User: The target is a bacterial GIY-YIG domain-containing protein: MERGGWTYIMTNKPRGVLYIGVTAHLAARVAQHREGLGSAFCRRYNLQRLVLAEPHSSIEEAIAREKALKAWKRAWKVALIEKVNPCWHDLADDIGLAS

The starting nanobody, numbered sequentially, is: QVQLQESGGGLVQPGGSLRLSCAASGFTSSSNIMSWVRQAPGEGREWVSTIFSRLGVKYYADSVEGRFTIARDNVKNTLYLLMDSLKSDDTAVYYCARFVISVNTPDYFYWGQGTQVTVSS

The two are predicted to dock like this:
Amino acid sequence: MERGGWTYIMTNKPRGVLYIGVTAHLAARVAQHREGLGSAFCRRYNLQRLVLAEPHSSIEEAIAREKALKAWKRAWKVALIEKVNPCWHDLADDIGLAS
Amino acid sequence: QVQLQESGGGLVQPGGSLRLSCAASGFTSSSNIMSWVRQAPGEGREWVSTIFSRLGVKYYADSVEGRFTIARDNVKNTLYLLMDSLKSDDTAVYYCARFVISVNTPDYFYWGQGTQVTVSS
């Protein structure tokens, strides 16, 4: 059993405001965002929907991916989300955080 | 008790196909995020694909996209990896992995024992 890492994207609505994060504790981190405790940015824009969650075998790999994604143009981030989650489903439903 | 058992590996020629299976037991029925990971001789583990099984959201590494398909049979609690157009670079031990995610505990994943895939002319 090994600890993993996640690179994730929060939003308020389909094609809405995007927040990119990294965590070793996905469910706890998403719950923090939903309670307005995750970041000032996420609280300001009410970013409660988890729309992308990329697993990595280590937190170091997840951090590298987060840095790369933060450098992408918005259009590329939207295209990435729509490639894997075209309906912008809230993935929190799959991680035990029913909405 | 958590158990993951991979099967379906073997020797295949380039351009060939295989279907890997992973039988999962001992997990609760809550969130089910499962992955395939592979390791070639002398290399680190490489992530291959992940499925969020309730919503059907699927991710693939660039190296396998268009050739591999991840699927899950929720009734049988079995994860599949359908591999087409196999290349010699796909030679590796393939592991099934399941992420355990909870608000109150660190995220962990469990690994199976692996199944060997060898692509050789």

Expert: Every structure and effect described here is a computed prediction, plausible but not measured.

User: The first round swaps in I33V and L55T. What does that do to predicted affinity?

Expert: It raises it, and both swaps carry forward. In CDR2, L55 lies against the target's L91 and D94, with a backbone hydrogen bond to D94. T55 keeps these, adds a side-chain bond to D94 and reaches the target's H89. In CDR1, V33 only brushes the target's W6, where I33 packed, but the binder's F52 now meets that ring. A hydroxyl plausibly suits the acidic D94 better than leucine does, though neither swap is tested alone.

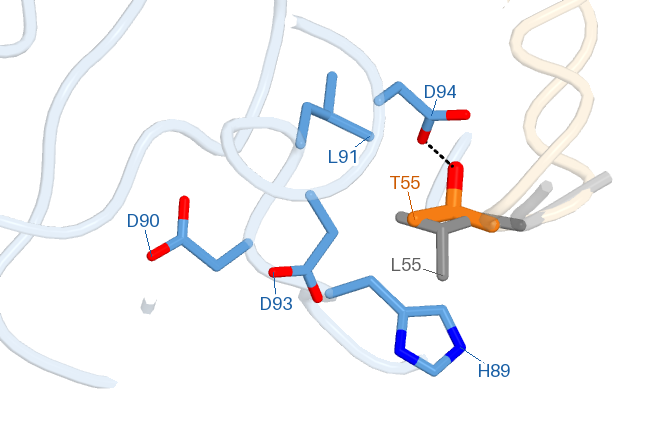
L55T beside the target's H89, L91 and D94, with the old side chain gray, the new one orange and target residues blue. The close-ups each come from a single predicted structure, whose polar contacts are dashed; the description keeps to bonds found in a majority of the models.

User: Is the T105R, F109T variant predicted to bind worse than the running best?

Expert: No, they're comparable, so the running best stays. In CDR3, F109 rests against the target's E2, G4 and S57 and shares a backbone hydrogen bond with E2, whereas T109 merely grazes M1 and E2. R105 loses a faint touch on the target's H25. The binder's N32 gains contact with the target's D94, which may offset the losses.

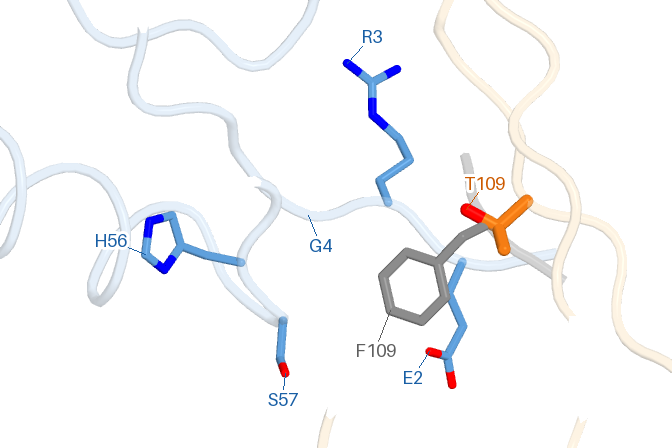
F109T near the target's E2, G4 and S57.

User: What is the expected affinity change for F52N with S53R?

Expert: A large decrease. In the running best, F52 of CDR2 sits among the target's W6, A53, L91 and D94, and the backbone of the binder's S53 bonds to D94. The variant cannot be placed reliably on the target, so its contacts are unknown. Losing an aromatic ring from a largely hydrophobic patch is a likely cause, but the arginine may contribute.

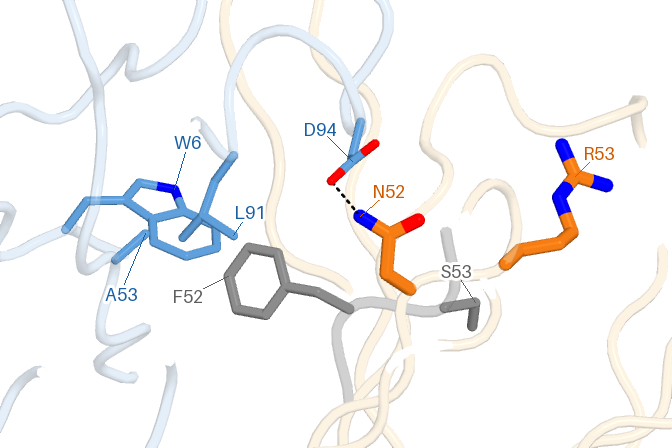
F52N and S53R with the target's W6, A53, L91 and D94.

User: True or false: with S53I, T105L and Y108Q, the binder is predicted to fall short of the running best.

Expert: False; it should bind about as well, and nothing is kept. I53 preserves the bond to the target's D94, which needs only backbone. In CDR3, L105 and Q108 find no lasting partner, giving up a light touch on the target's H25 and packing against M1. Elsewhere, the binder's W47 and V103 pick up the target's P55 and L97, while other contacts lapse.

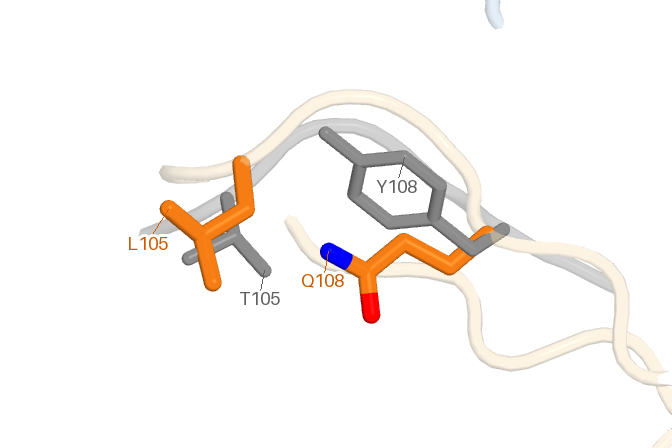
Y108Q and T105L, with the old binder laid onto the new pose and no target residue near enough to draw.

User: What do T55L, K58L and F109V do to modelled affinity?

Expert: They reduce it. Restoring L55 removes the side-chain hydrogen bond to the target's D94, and the binder's S53 loses its bond there too. L58, like K58, only skims the target's V84, while V109 gives up the backbone bond to the target's E2. Since a similar loss at 109 was tolerated earlier, the missing hydroxyl is the likelier explanation.

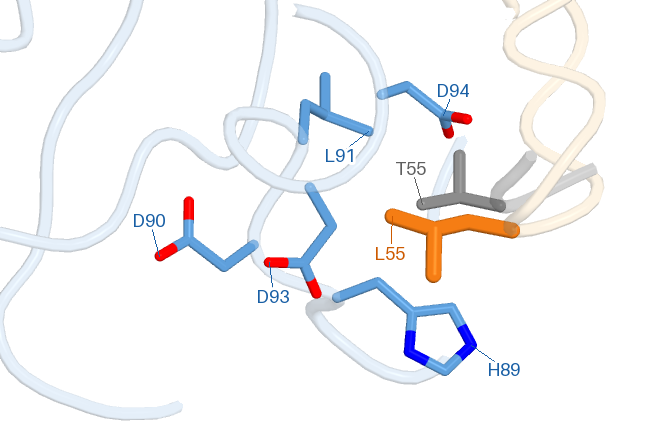
T55L beside the target's H89, L91 and D94.

User: Is the T50S, R54K, Y59E variant a weaker binder in the predictions?

Expert: Yes, weaker. All three CDR2 swaps shed packing. Y59 covers the target's L52, A53 and V84, but E59 retains only the hydrogen bond to A53's backbone. S50 hardly reaches the target's P55, and K54 keeps its backbone bond while losing arginine's packing against the target's D93 and D94. Less buried surface probably explains the drop, though no single swap can be blamed.

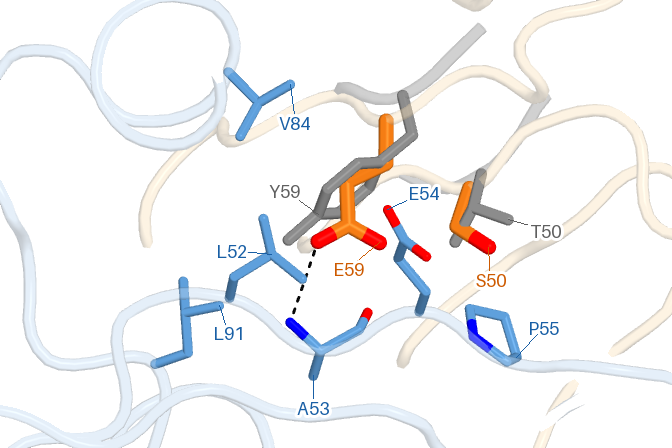
Y59E and T50S with the target's L52, A53, P55 and V84.

User: What affinity change is expected from S102Y and F109H?

Expert: None to speak of, so the running best stands. Despite its size, Y102 in CDR3 only grazes the target's A27 and A28, as serine does. H109 trades phenylalanine's packing and backbone bond for glancing contact with the target's M1, E2 and G4. The binder's framework W47 gains the target's P55 and S57. Again, F109 looks dispensable.

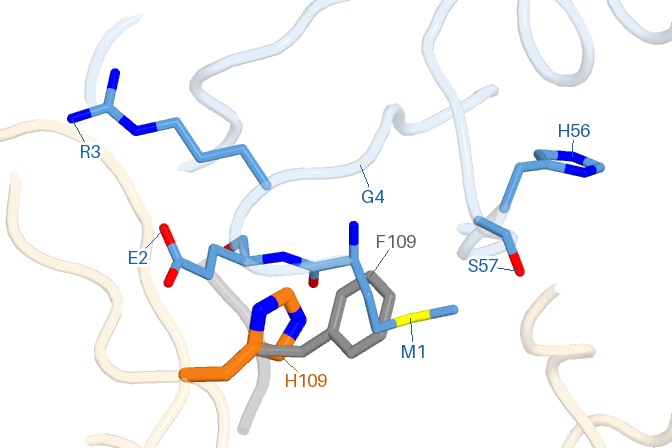
F109H near the target's M1, E2, G4 and S57.

User: True or false: T55S, V57I and V103I weaken predicted binding.

Expert: False; it is about the same, and the swaps are set aside. S55 packs less than threonine but retains both hydrogen bonds to the target's D94, consistent with the hydroxyl being useful here. I57 meets the same target residues as valine, V84, N85 and L91. I103 extends from the target's A27 to A28 without evident benefit.

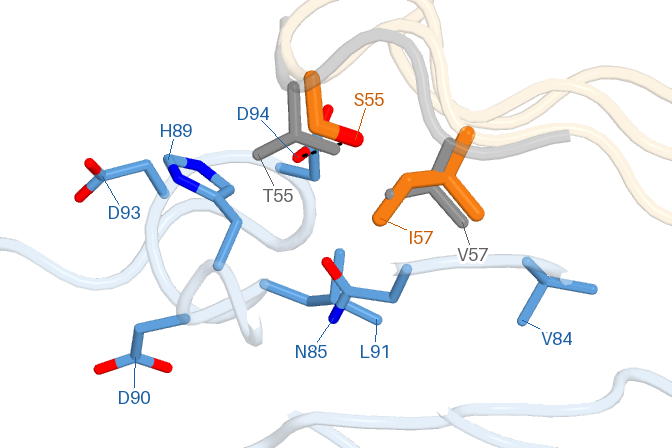
T55S and V57I with the target's V84, N85, H89, L91 and D94.

User: What do I101F and Y108K do to computed affinity?

Expert: They raise it, giving a new running best. In CDR3, I101 contacts the target's W6, A27 and I95, and F101 keeps these while also reaching L26. K108 abandons tyrosine's contact with the target's M1, and the binder's D107 loses its hydrogen bond to W6. The larger ring plausibly fills this hydrophobic patch better, although the lysine's share is not separated.

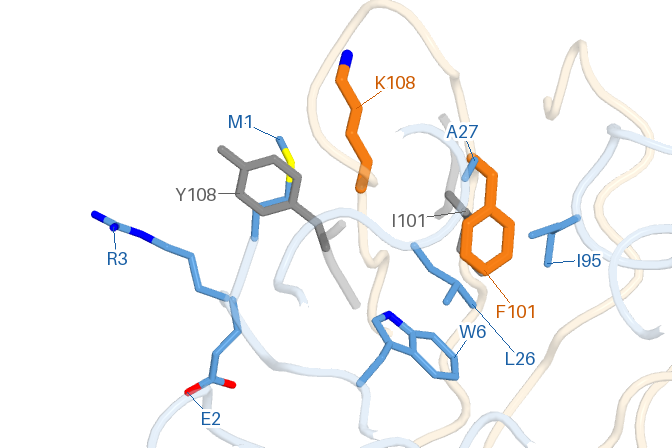
I101F and Y108K with the target's M1, W6, L26, A27 and I95.

User: Is the K58I, F109I variant expected to bind worse than that running best?

Expert: No, it's predicted to bind better, and both swaps are kept. Position 58 brushes the target's V84 before and after. F109 by now only skims the target's M1 and E2, and I109 has no stable partner. The contacts don't explain this gain.

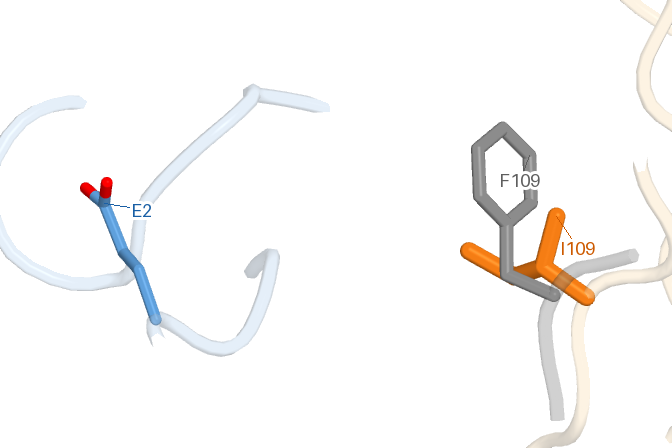
F109I near the target's E2.

User: What is the expected affinity change with S29I, S53V and F99N?

Expert: An increase, and all three carry forward. Position 29 in CDR1 has no regular target contact either way, V53 loses the backbone bond to the target's D94, and N99 in CDR3 only grazes the target's W6, where phenylalanine packed. Any benefit seems indirect: the binder's R54 exchanges its backbone bond to D94 for a salt bridge, and its W47 gains the target's M1 and a backbone bond to S57. Which swap is responsible is unclear.

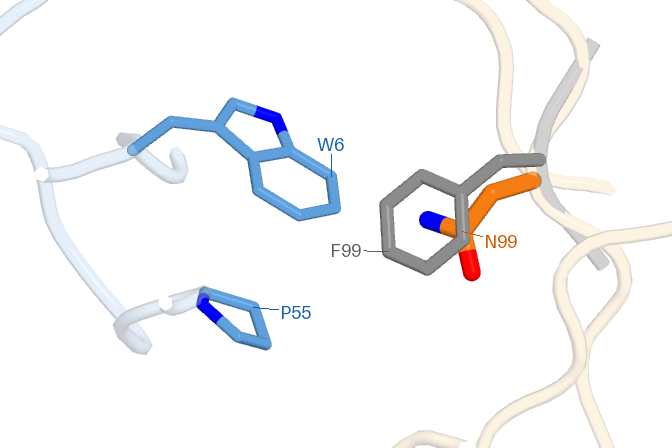
F99N beside the target's W6 and P55.

User: True or false: with F52P and Y59F, the modelled binder no longer holds the target as well as the running best.

Expert: True, it is predicted to bind far less well. P52 keeps the target's D94 but loses A53 and L91. F59, lacking tyrosine's hydroxyl, cannot bond to the backbone of the target's A53, and retains only E54 and P55. The binder's R54 also loses its salt bridge to D94. Both swaps uncover hydrophobic surface, and proline may additionally distort CDR2.

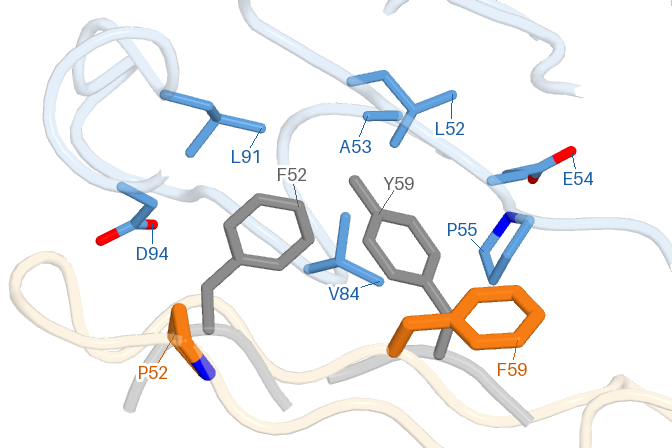
Y59F and F52P with the target's A53, E54, P55, L91 and D94.

User: What do R54Q and F101I do to predicted affinity?

Expert: They reduce it sharply. R54 forms salt bridges with the target's D93 and D94, whereas neutral Q54 offers only a backbone bond to D94. I101 still reaches the target's W6, L26 and I95, and adds A27. Lost charge pairing is the most visible explanation, but isoleucine may also fill its patch less fully.

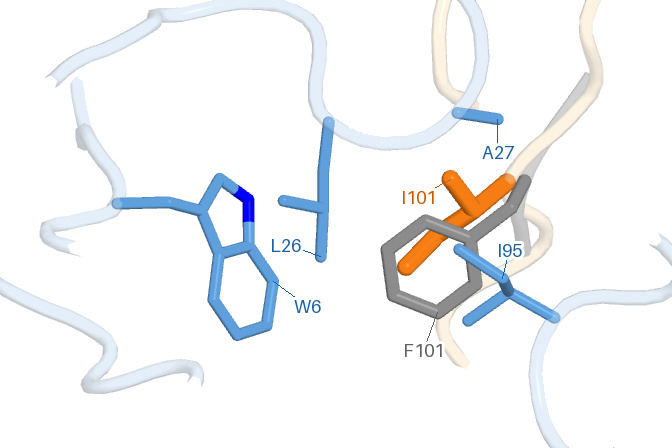
F101I among the target's W6, L26, A27 and I95.

User: Is the V57I, Y59M variant computed to bind worse than the running best?

Expert: Yes, far worse. M59 still lies along the target's L52, A53 and E54, but loses P55, V84 and the hydrogen bond to A53. I57 keeps the target's N85 while losing V84 and L91. Because V57I was tolerated in an earlier combination, suspicion falls mainly on removing the tyrosine.

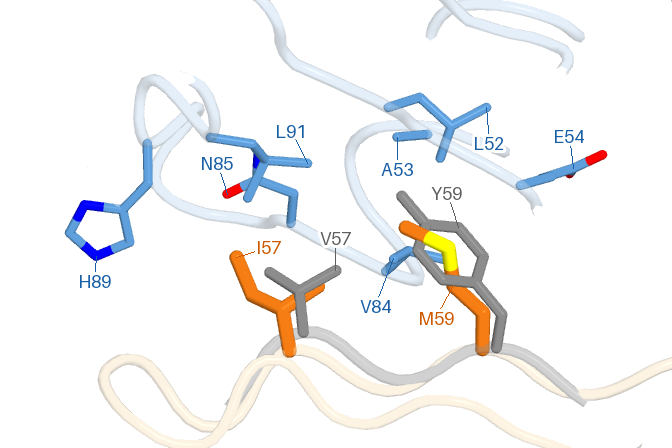
Y59M and V57I with the target's L52, A53, V84, N85 and L91.

User: What change in affinity is expected for T55N with I109Y?

Expert: Essentially none, so neither is kept. In the running best, T55 now rests only against the target's H89. N55 holds that contact and restores a hydrogen bond to D94, which suggests this bond is not decisive here. I109 has settled against the target's M1, while Y109 just brushes W6, so a gain and a loss could also be cancelling.

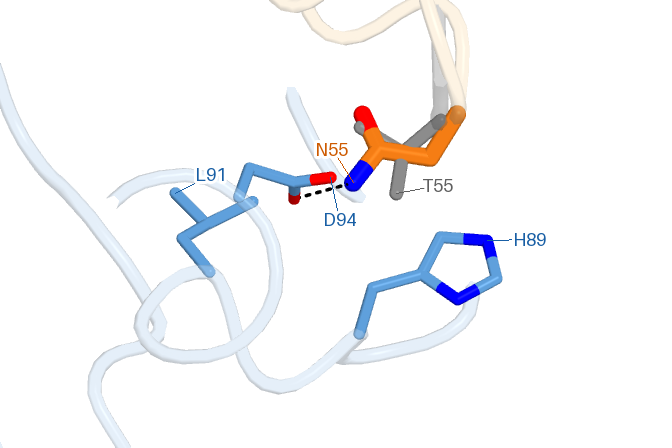
T55N beside the target's H89, L91 and D94.

User: True or false: S31K, F101G and V103W leave predicted binding below the running best.

Expert: True, far below. Without a side chain, G101 gives up the ring's packing against the target's W6, L26 and I95, leaving faint contact with A27 and I95. W103 loses valine's contact with the target's A31, and K31 in CDR1, like serine, only grazes D94. Emptying the hydrophobic patch probably dominates, though the bulky tryptophan could contribute.

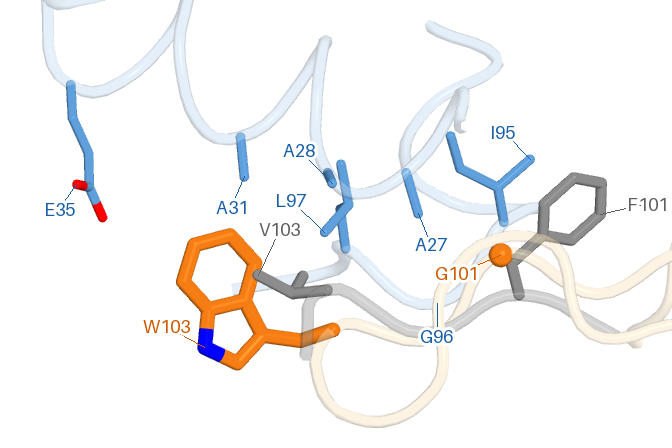
V103W and F101G with the target's A27, A31 and I95.

User: Which design is best overall?

Expert: The one from round eleven, which is predicted to bind far better than the start. It carries S29I, I33V, S53V, L55T, K58I, F99N, I101F, Y108K and F109I.

Its sequence is: QVQLQESGGGLVQPGGSLRLSCAASGFTISSNVMSWVRQAPGEGREWVSTIFVRTGVIYYADSVEGRFTIARDNVKNTLYLLMDSLKSDDTAVYYCARNVFSVNTPDKIYWGQGTQVTVSS

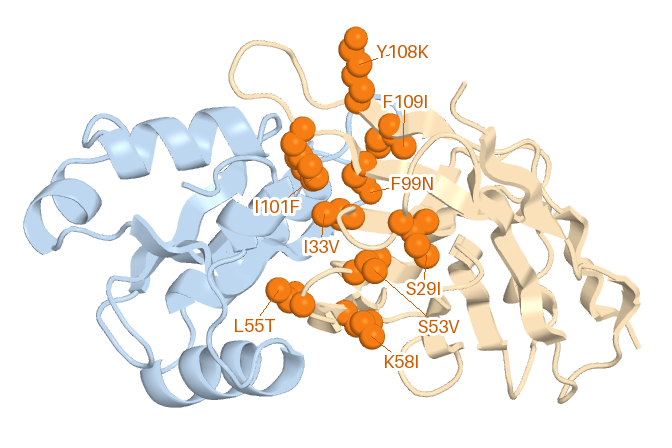
The whole final complex, with the target pale blue, the binder pale orange and side chains that differ from the start as orange spheres.

User: What does this target want from a binder?

Expert: The predictions favor an interface carried by CDR2 and CDR3, although each residue's role is inferred from combined swaps. Aromatic side chains cover the hydrophobic surface: F52 on the target's A53 and L91, F101 on its W6, L26 and I95, and Y59 along its L52 to P55 and V84, with a hydrogen bond to the backbone of A53.

They also favor arginine at binder position 54, facing the target's acidic D93 and D94, a small polar residue at 55, and a branched aliphatic one at 57. Binder positions 105, 108 and 109 appear tolerant. The swaps to avoid are those that remove the rings at 52 or 101, or replace Y59 or R54.